# Shaping a minibinder against a Bacillota PRD domain-containing protein

The target was a PRD domain-containing protein from Bacillota.

Target sequence: MTHWAYNYQKRRSCYRLSLNYALGEKSDSKDGMKYAKMIGSIVNLVRYTLNMKMDQENIHYSRFITHVKFFVERFYADKLLSDQEKMLFEQIAHLYPQAMDVAFKIKDYIKQVHSIVIPNDELTYLAVHIHRLISYQQLK

Starting binder sequence: SKKEEMFDALLDIFFPFLEDPDGDEDEFEDALDEALEEIFEDFDDEEVKEEFREMKRSIIKIFFPYFRRRRQ

Here is the predicted structure of the unmutated complex.
């Protein structure tokens, strides 16, 4: 079992207790399953692409997953960001090219699996959080 | 370069606010404004300063998607 899978199960159990999700409520279980699958796929893609060994107790890993969750919520709510902040997108791509490359892999994954093209401002969002994750691992 | 180093420092200043579950947009903008004042002490080029102000606006829009609604 991957570190992400263990950490996700732990978080899902906590949220389920407060939201009754762990009890398998049928409509909530179905919606929660698609969210969990997408969050997991994105997190595993990031971890695999960066060849990352992540301490399950690392708060930075848990915070990264939280921001992926917020992206997934926007994705299923049809409230994705836009393409309007071009200068910031270009600066992030220039300053943090490794992180932006991973964000593009996420874009490709979503296009392949969901037939949806996420906009560049979402790539900026993802790349910043991926860069933070990379930076915390490198500061040791 | 120097500009890249200062932009990276700006991000390091604002990142903790993204992790604060009780944070709000006004506290976030105030923190970015304080960071910009420190950056502007090292720059005397108004064009560069305007680039950083534009970056602050973009950061707020992407990471706090609510537009500011308060009166000035």
């Amino acid at each position: 079992m991957t570190h992400w899978a263990y950490n996700y199960q732990k978080r899902r159990s906590c949220y389920r207790l407060s939201l009754n999700y762990a009890l398998g409520e049928k409509s909530d279980s179905k919606d929660g399953m698609k969210y969990a699958k997408m969050i997991g796929s994105i997190v595993n893609l990031v971890r695999y692409t960066l060849n990352m060994k992540m301490d399950q107790e690392n708060i930075h890993y848990s915070r990264f997953i939280t921001h992926v969750k917020f992206f997934v919520e926007r994705f299923y709510a049809d409230k994705l960001l836009s393409d309007q902040e071009k200068m910031l997108f270009e600066q992030i791509a220039h300053l943090y090219p490794q992180a932006m490359d991973v964000a593009f892999k996420i874009k490709d994954y979503i296009k392949q699996v969901h037939s949806i093209v996420i906009p560049n401002d979402e790539l900026t969002y993802l790349a910043v959080h991926i860069h933070r994750l990379i930076s915390y691992q490198q500061l040791k | 370069s120097k500009k890249e180093e200062m932009f990276d420092a700006l991000l390091d200043i604002f990142f903790p606010f993204l992790e604060d579950p009780d944070g709000d947009e006004d506290e976030f903008e105030d923190a970015l404004d304080e960071a910009l004042e420190e950056i502007f002490e090292d720059f005397d080029d108004e064009e560069v300063k305007e680039e950083f102000r534009e970056m602050k606006r973009s950061i707020i829009k992407i990471f706090f998607p609510y537009f500011r609604r308060r009166r000035q």

All structures and binding outcomes described here were computed predictions, not experimental measurements.

## The hydrophobic faces of helices 1 and 3

Replacing F with M at position 7, in the binder's helix 1, lowered predicted affinity. The ring had rested against target L88, Q91 and L95, whereas methionine only grazed L95. This leucine-rich patch probably preferred a broad, rigid surface to a thin, flexible chain.

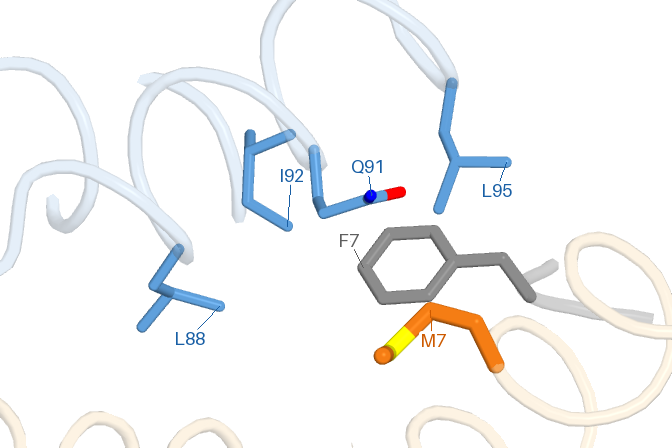
F to M at position 7, with the old side chain gray, the new one orange, and target L88, Q91, I92 and L95 blue. Throughout, dashed lines are the polar contacts of just the one model drawn; the text goes by what most predictions agree on, which may be fewer bonds.

The variant with I to F at position 59, in helix 3, was predicted to bind more weakly. Either side chain lay against target L88, so the extra bulk found no new partner. Elsewhere, binder E19 lost its salt bridge to target R132.

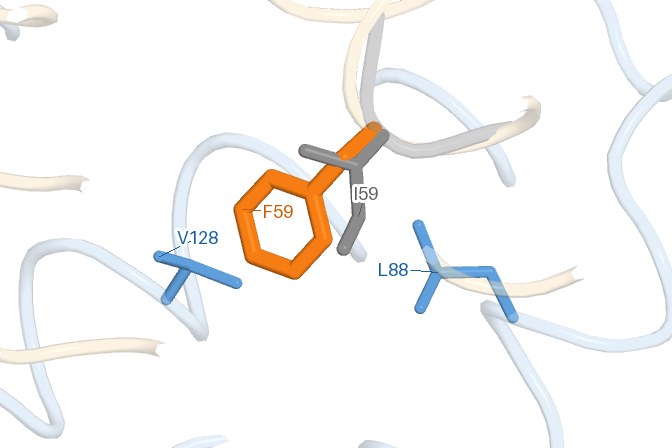
I to F at position 59, beside target L88 and V128.

F to Y at position 63, also in helix 3, was predicted to be severely damaging. Phenylalanine had contacted target Y125 and V128, but the variant could not be placed reliably. Perhaps the site offered neither room nor a partner for the hydroxyl.

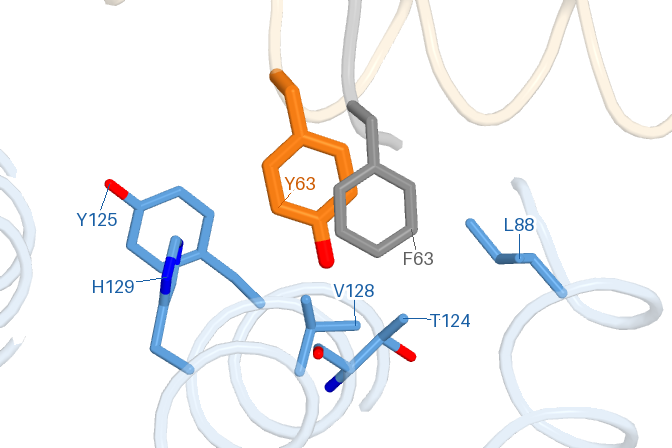
F to Y at position 63, near target Y125, V128 and H129.

F to Y at position 15, in helix 1, raised predicted affinity. Phenylalanine had sat against target V128, H131 and R132; in a shifted pose, tyrosine met H129 and R132 and hydrogen-bonded to H129. Binder D12 gained a salt bridge to target R132 as binder E19 lost one, and binder F7 and D8 reached target Y96 and H131, respectively. A polar ring seemed to suit these polar neighbours, although the wider rearrangement may also have helped. This variant became the parent sequence.

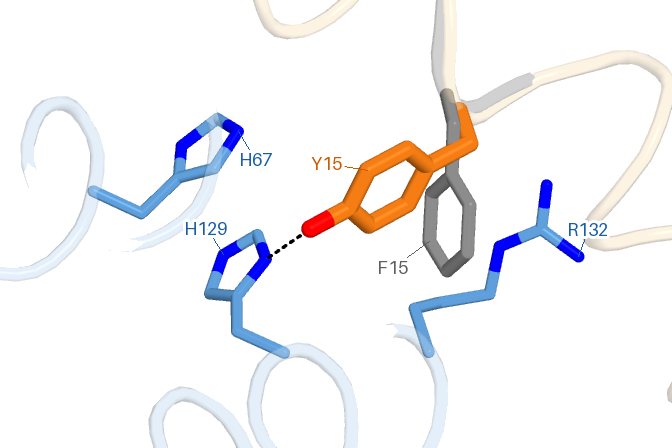
F to Y at position 15, near target H67, H129 and R132, with the old binder superposed on the new pose.

## The polar contacts and their hydrophobic neighbours

Around the end of helix 1, P to E at position 16, E to D at position 19 and D to N at position 22 gave much lower predicted affinity. Positions 16 and 22 had no stable target contact before or after, while D19 paired with target R132 as well as R63. The pose moved, undoing the recent gains at binder F7, D8 and D12, but no single replacement could be blamed.

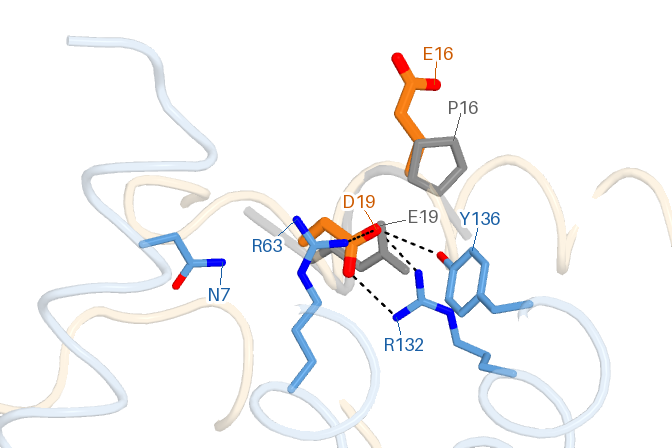
P to E at position 16 and E to D at position 19, near target R63 and R132, with the old binder superposed on the new pose.

In helix 3, I to L at position 59, K to Q at position 61 and F to H at position 63 were far inferior by the score. No trustworthy pose emerged. Removing the charge that had paired with target E85, or offering a more polar ring to target Y125 and V128, could each have contributed.

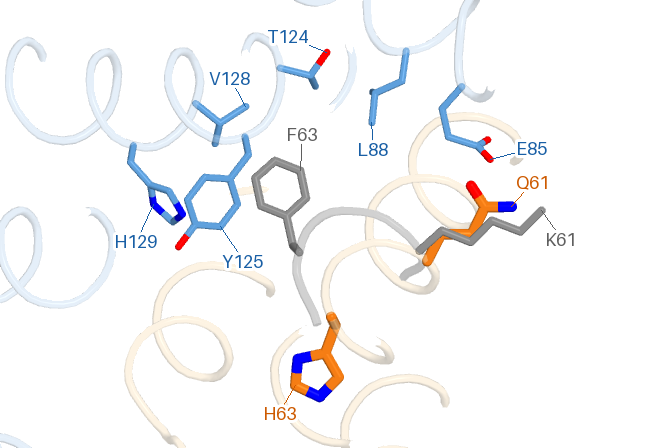
K to Q at position 61 and F to H at position 63, laid onto the earlier pose near target E85, Y125 and V128.

With E to L at position 4, early in helix 1, the binder was predicted to bind much more weakly. Glutamate had only brushed target L95 and Y96. Leucine settled against H94 and L95, but the pose shifted, separating binder F7 from target Y96 and breaking binder D8's hydrogen bond to target H131. Local packing apparently came at the expense of the overall fit.

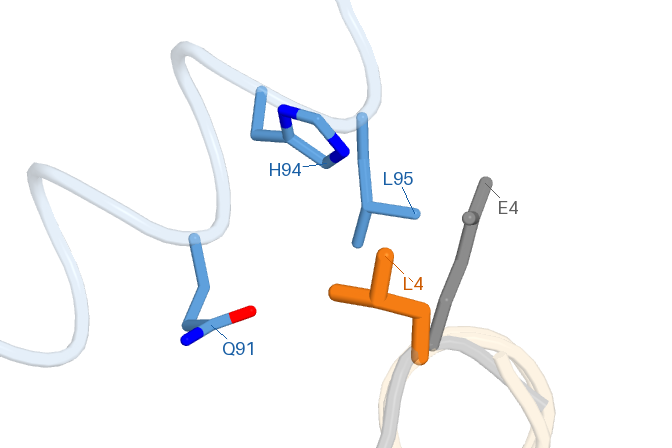
E to L at position 4, near target Q91, H94 and L95, with the old binder superposed on the new pose.

Combining F to Y at position 17, S to N at position 58 and F to M at position 63 was predicted to be highly damaging, and left the binding geometry uncertain. In the parent sequence, F17 had no lasting target contact, S58 hydrogen-bonded to target E85, and F63 lay on target Y125, V128 and H129. The two helix 3 replacements were therefore the likelier causes.

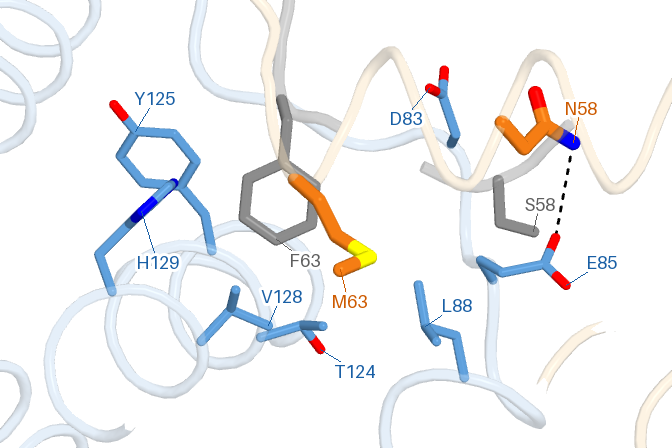
S to N at position 58 and F to M at position 63, near target E85, Y125 and V128.

I to V at position 59 reduced predicted affinity. Valine still touched target L88, though binder E54 lost contact with target M87. With both smaller valine and larger phenylalanine disfavored, isoleucine seemed a close match to the available space.

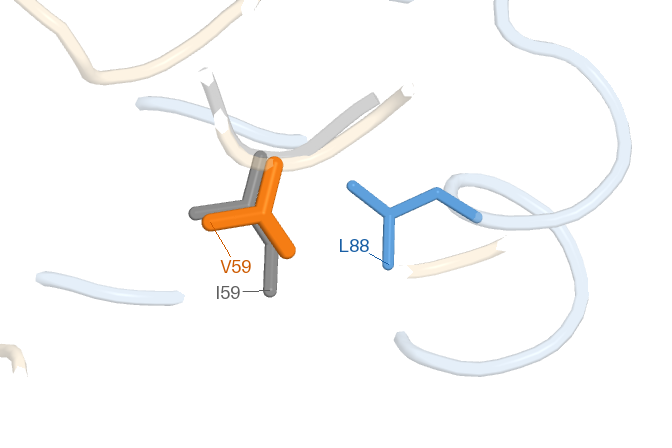
I to V at position 59, beside target L88.

With E to K at position 4, the binder was predicted to bind more tightly. Lysine lay along target L95 and Y96, which glutamate had scarcely reached. Binder M55 regained target M87, although binder D8 lost its bond to target H131. Unlike leucine, lysine's long, flexible stem may have supplied packing without displacing the binder. This variant became the parent sequence.

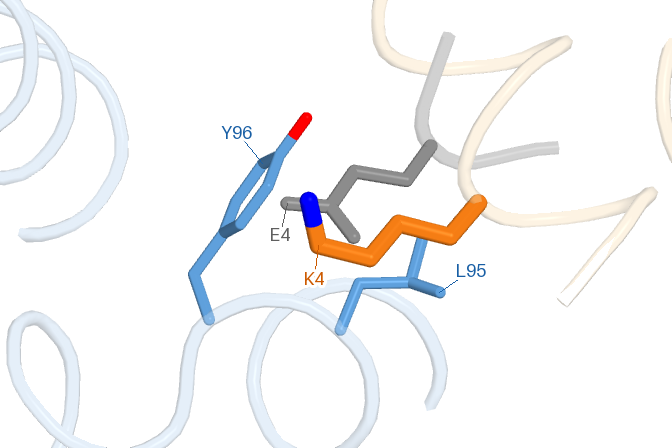
E to K at position 4, beside target L95 and Y96.

L to E at position 11, in helix 1, sharply lowered predicted affinity. Leucine had nestled against target Y96 and R132; glutamate offered only a hydrogen bond to Y96. That bond probably could not repay the lost packing and the cost of stripping water from a carboxylate.

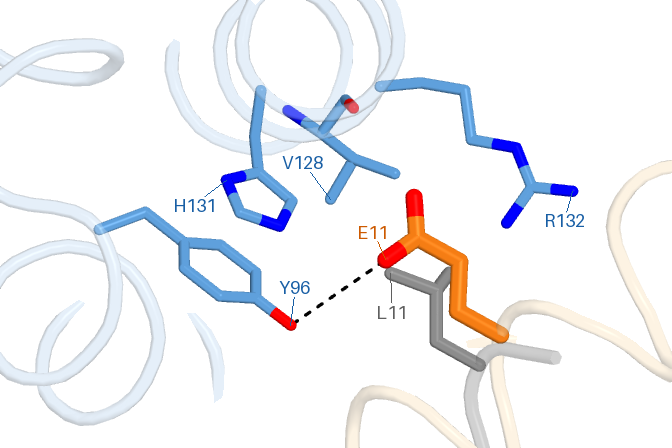
L to E at position 11, among target Y96, V128, H131 and R132.

## Helix 3 and the interface margins

A variant carrying F to M at position 7, D to E at position 42 and M to A at position 55 was inferior by the score. M7 retained much of the ring's patch but exchanged target L88 for Q91, and loop position 42 stayed uninvolved. M55 had covered target M87, L88 and Q91, whereas alanine hardly reached the latter two. Thinner packing may have caused the accompanying pose shift, in which binder Y15 lost its hydrogen bond to target H129.

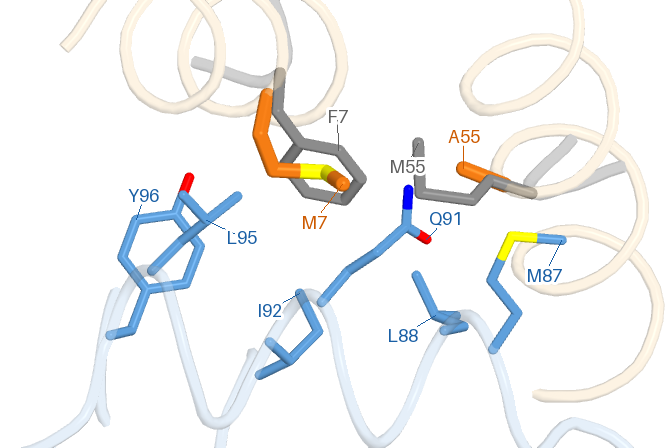
F to M at position 7 and M to A at position 55, near target M87, L88, Q91 and L95.

D to F at position 12, E to F at position 54 and R to N at position 69 left predicted affinity far lower. Binder D12's salt bridge to target R132 and binder E54's contact with target M87 vanished, and the pose moved. Neither new ring found a stable partner, so added hydrophobicity apparently replaced nothing that was lost. Loop position 69 had no persistent contact in either form.

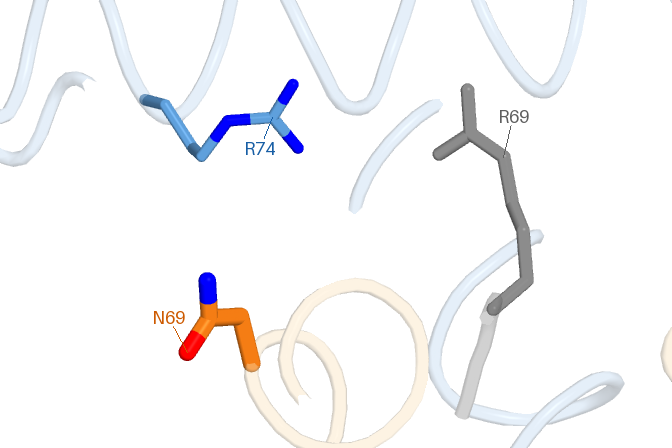
R to N at position 69, near target R74, with the old binder superposed on the new pose.

Together, Y to T at position 15, I to Y at position 59 and I to T at position 62 were predicted to be very damaging. The complex could not be modelled with confidence. Threonine was probably too short to reproduce Y15's bond to target H129 or I62's packing against target E85, D121, T124 and Y125, while tyrosine added bulk where phenylalanine had already fared poorly.

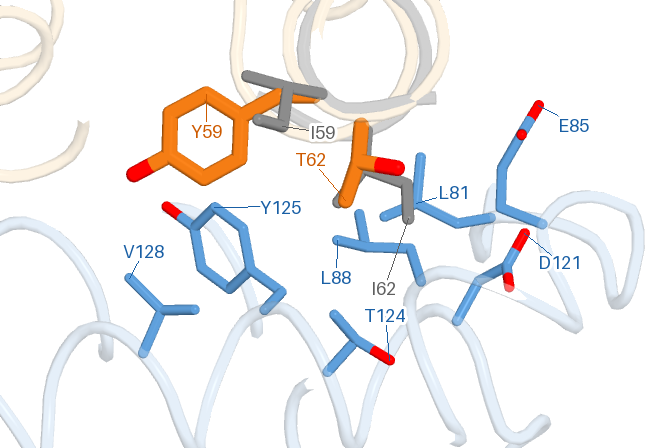
I to Y at position 59 and I to T at position 62, near target E85, L88, T124 and Y125.

E to L at position 51, in helix 3, was predicted to be tolerated, with essentially no change. Leucine kept the contact with target M87 and added Q91, suggesting that extra packing here mattered little. The replacement was not carried forward.

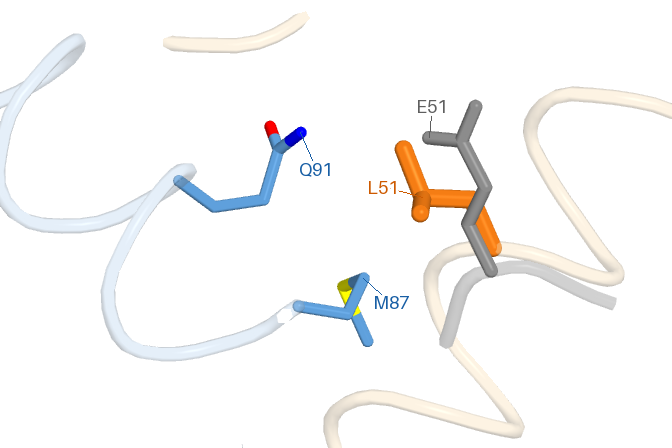
E to L at position 51, beside target M87 and Q91.

## The loops and adjoining helical contacts

The variant with E to D at position 19, E to Q at position 51 and Y to F at position 66 was predicted to bind more weakly. D19's salt bridge went to target R132 instead of R63, Q51 stayed on target M87, and loop residue 66 moved from target K79 to R74 and L81. Binder D12 lost its pairing with R132, and binder Y15's hydrogen bond switched from target H129 to the V128 backbone. That disturbed polar network was a plausible cause.

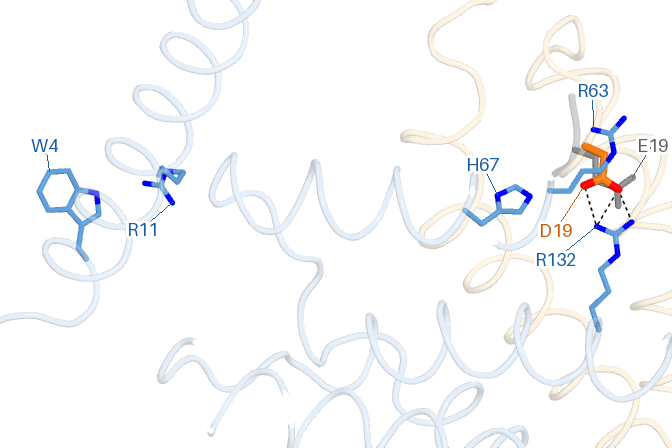
E to D at position 19, near target R63, H67 and R132.

D to E at position 8, K to E at position 61 and R to L at position 69 were greatly inferior by the score. In a shifted pose, E8 lacked aspartate's hydrogen bond to target Y96, and position 69 remained unengaged. E61 put a negative charge against target E85, probably turning a salt bridge into repulsion, although its effect was not isolated.

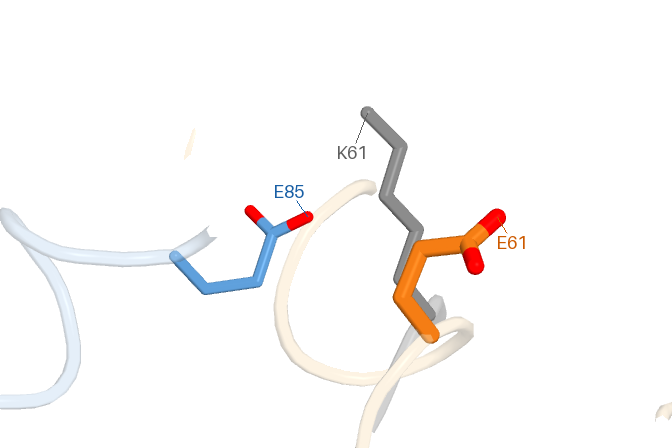
K to E at position 61, beside target E85.

I to V at position 13, L to T at position 18 and E to D at position 19 were predicted to be advantageous. L18 had only skimmed target H67 and H129; threonine hydrogen-bonded to the former and rested against the latter. D19 kept the salt bridge to target R63 and touched H67, binder Y15 gained contact with R63, and position 13 still had no steady partner. Since D19 had also appeared in two inferior variants, a small polar residue at position 18 was an attractive but unproven explanation. All three replacements were kept.

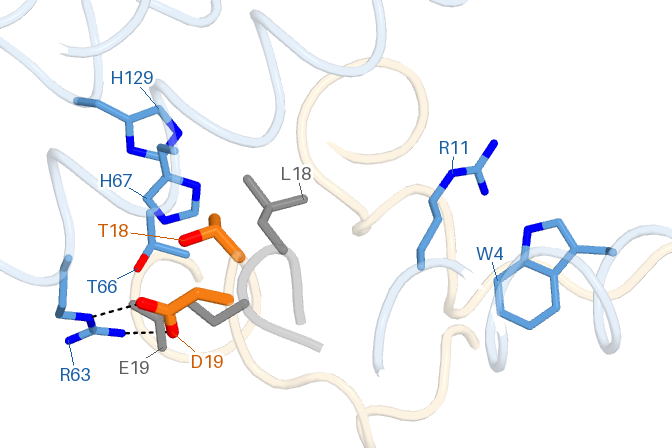
L to T at position 18 and E to D at position 19, near target R63, H67 and H129.

## The whole interface

The best design carried K4, V13, Y15, T18 and D19. Its interface was confidently modelled, and its predicted affinity was far higher than that of the starting binder.

Final binder sequence: SKKKEMFDALLDVFYPFTDDPDGDEDEFEDALDEALEEIFEDFDDEEVKEEFREMKRSIIKIFFPYFRRRRQ

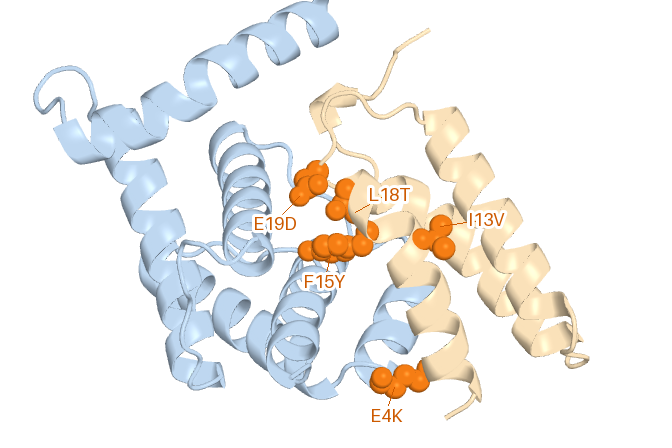
The final complex, with the target pale blue, the binder pale orange, and side chains that differ from the start as orange spheres.

On helix 1, the predictions favored lysine at position 4 along target L95 and Y96, phenylalanine at 7 over the adjoining leucine-rich patch, and nonpolar leucine at 11. Toward the target's histidines and arginines, they favored polar groups: most clearly tyrosine at 15, bonded to H129, and, on evidence from combined replacements, aspartate at 12 facing R132, threonine at 18 facing H67 and an acid at 19 facing R63.

On helix 3, they favored isoleucine at 59 against target L88 and phenylalanine at 63 against target Y125 and V128. Binder M55 and I62 added packing, while S58 and K61 engaged target E85, though none of these four was varied alone.

The predictions argued against a negative charge at 11, leucine at 4, methionine at 7, resizing 59, altering the ring at 63 and, less directly, placing an acid opposite target E85. New hydrophobic contacts alone brought no predicted gain; the favored variants kept the central packing and fitted polar or charged side chains around it.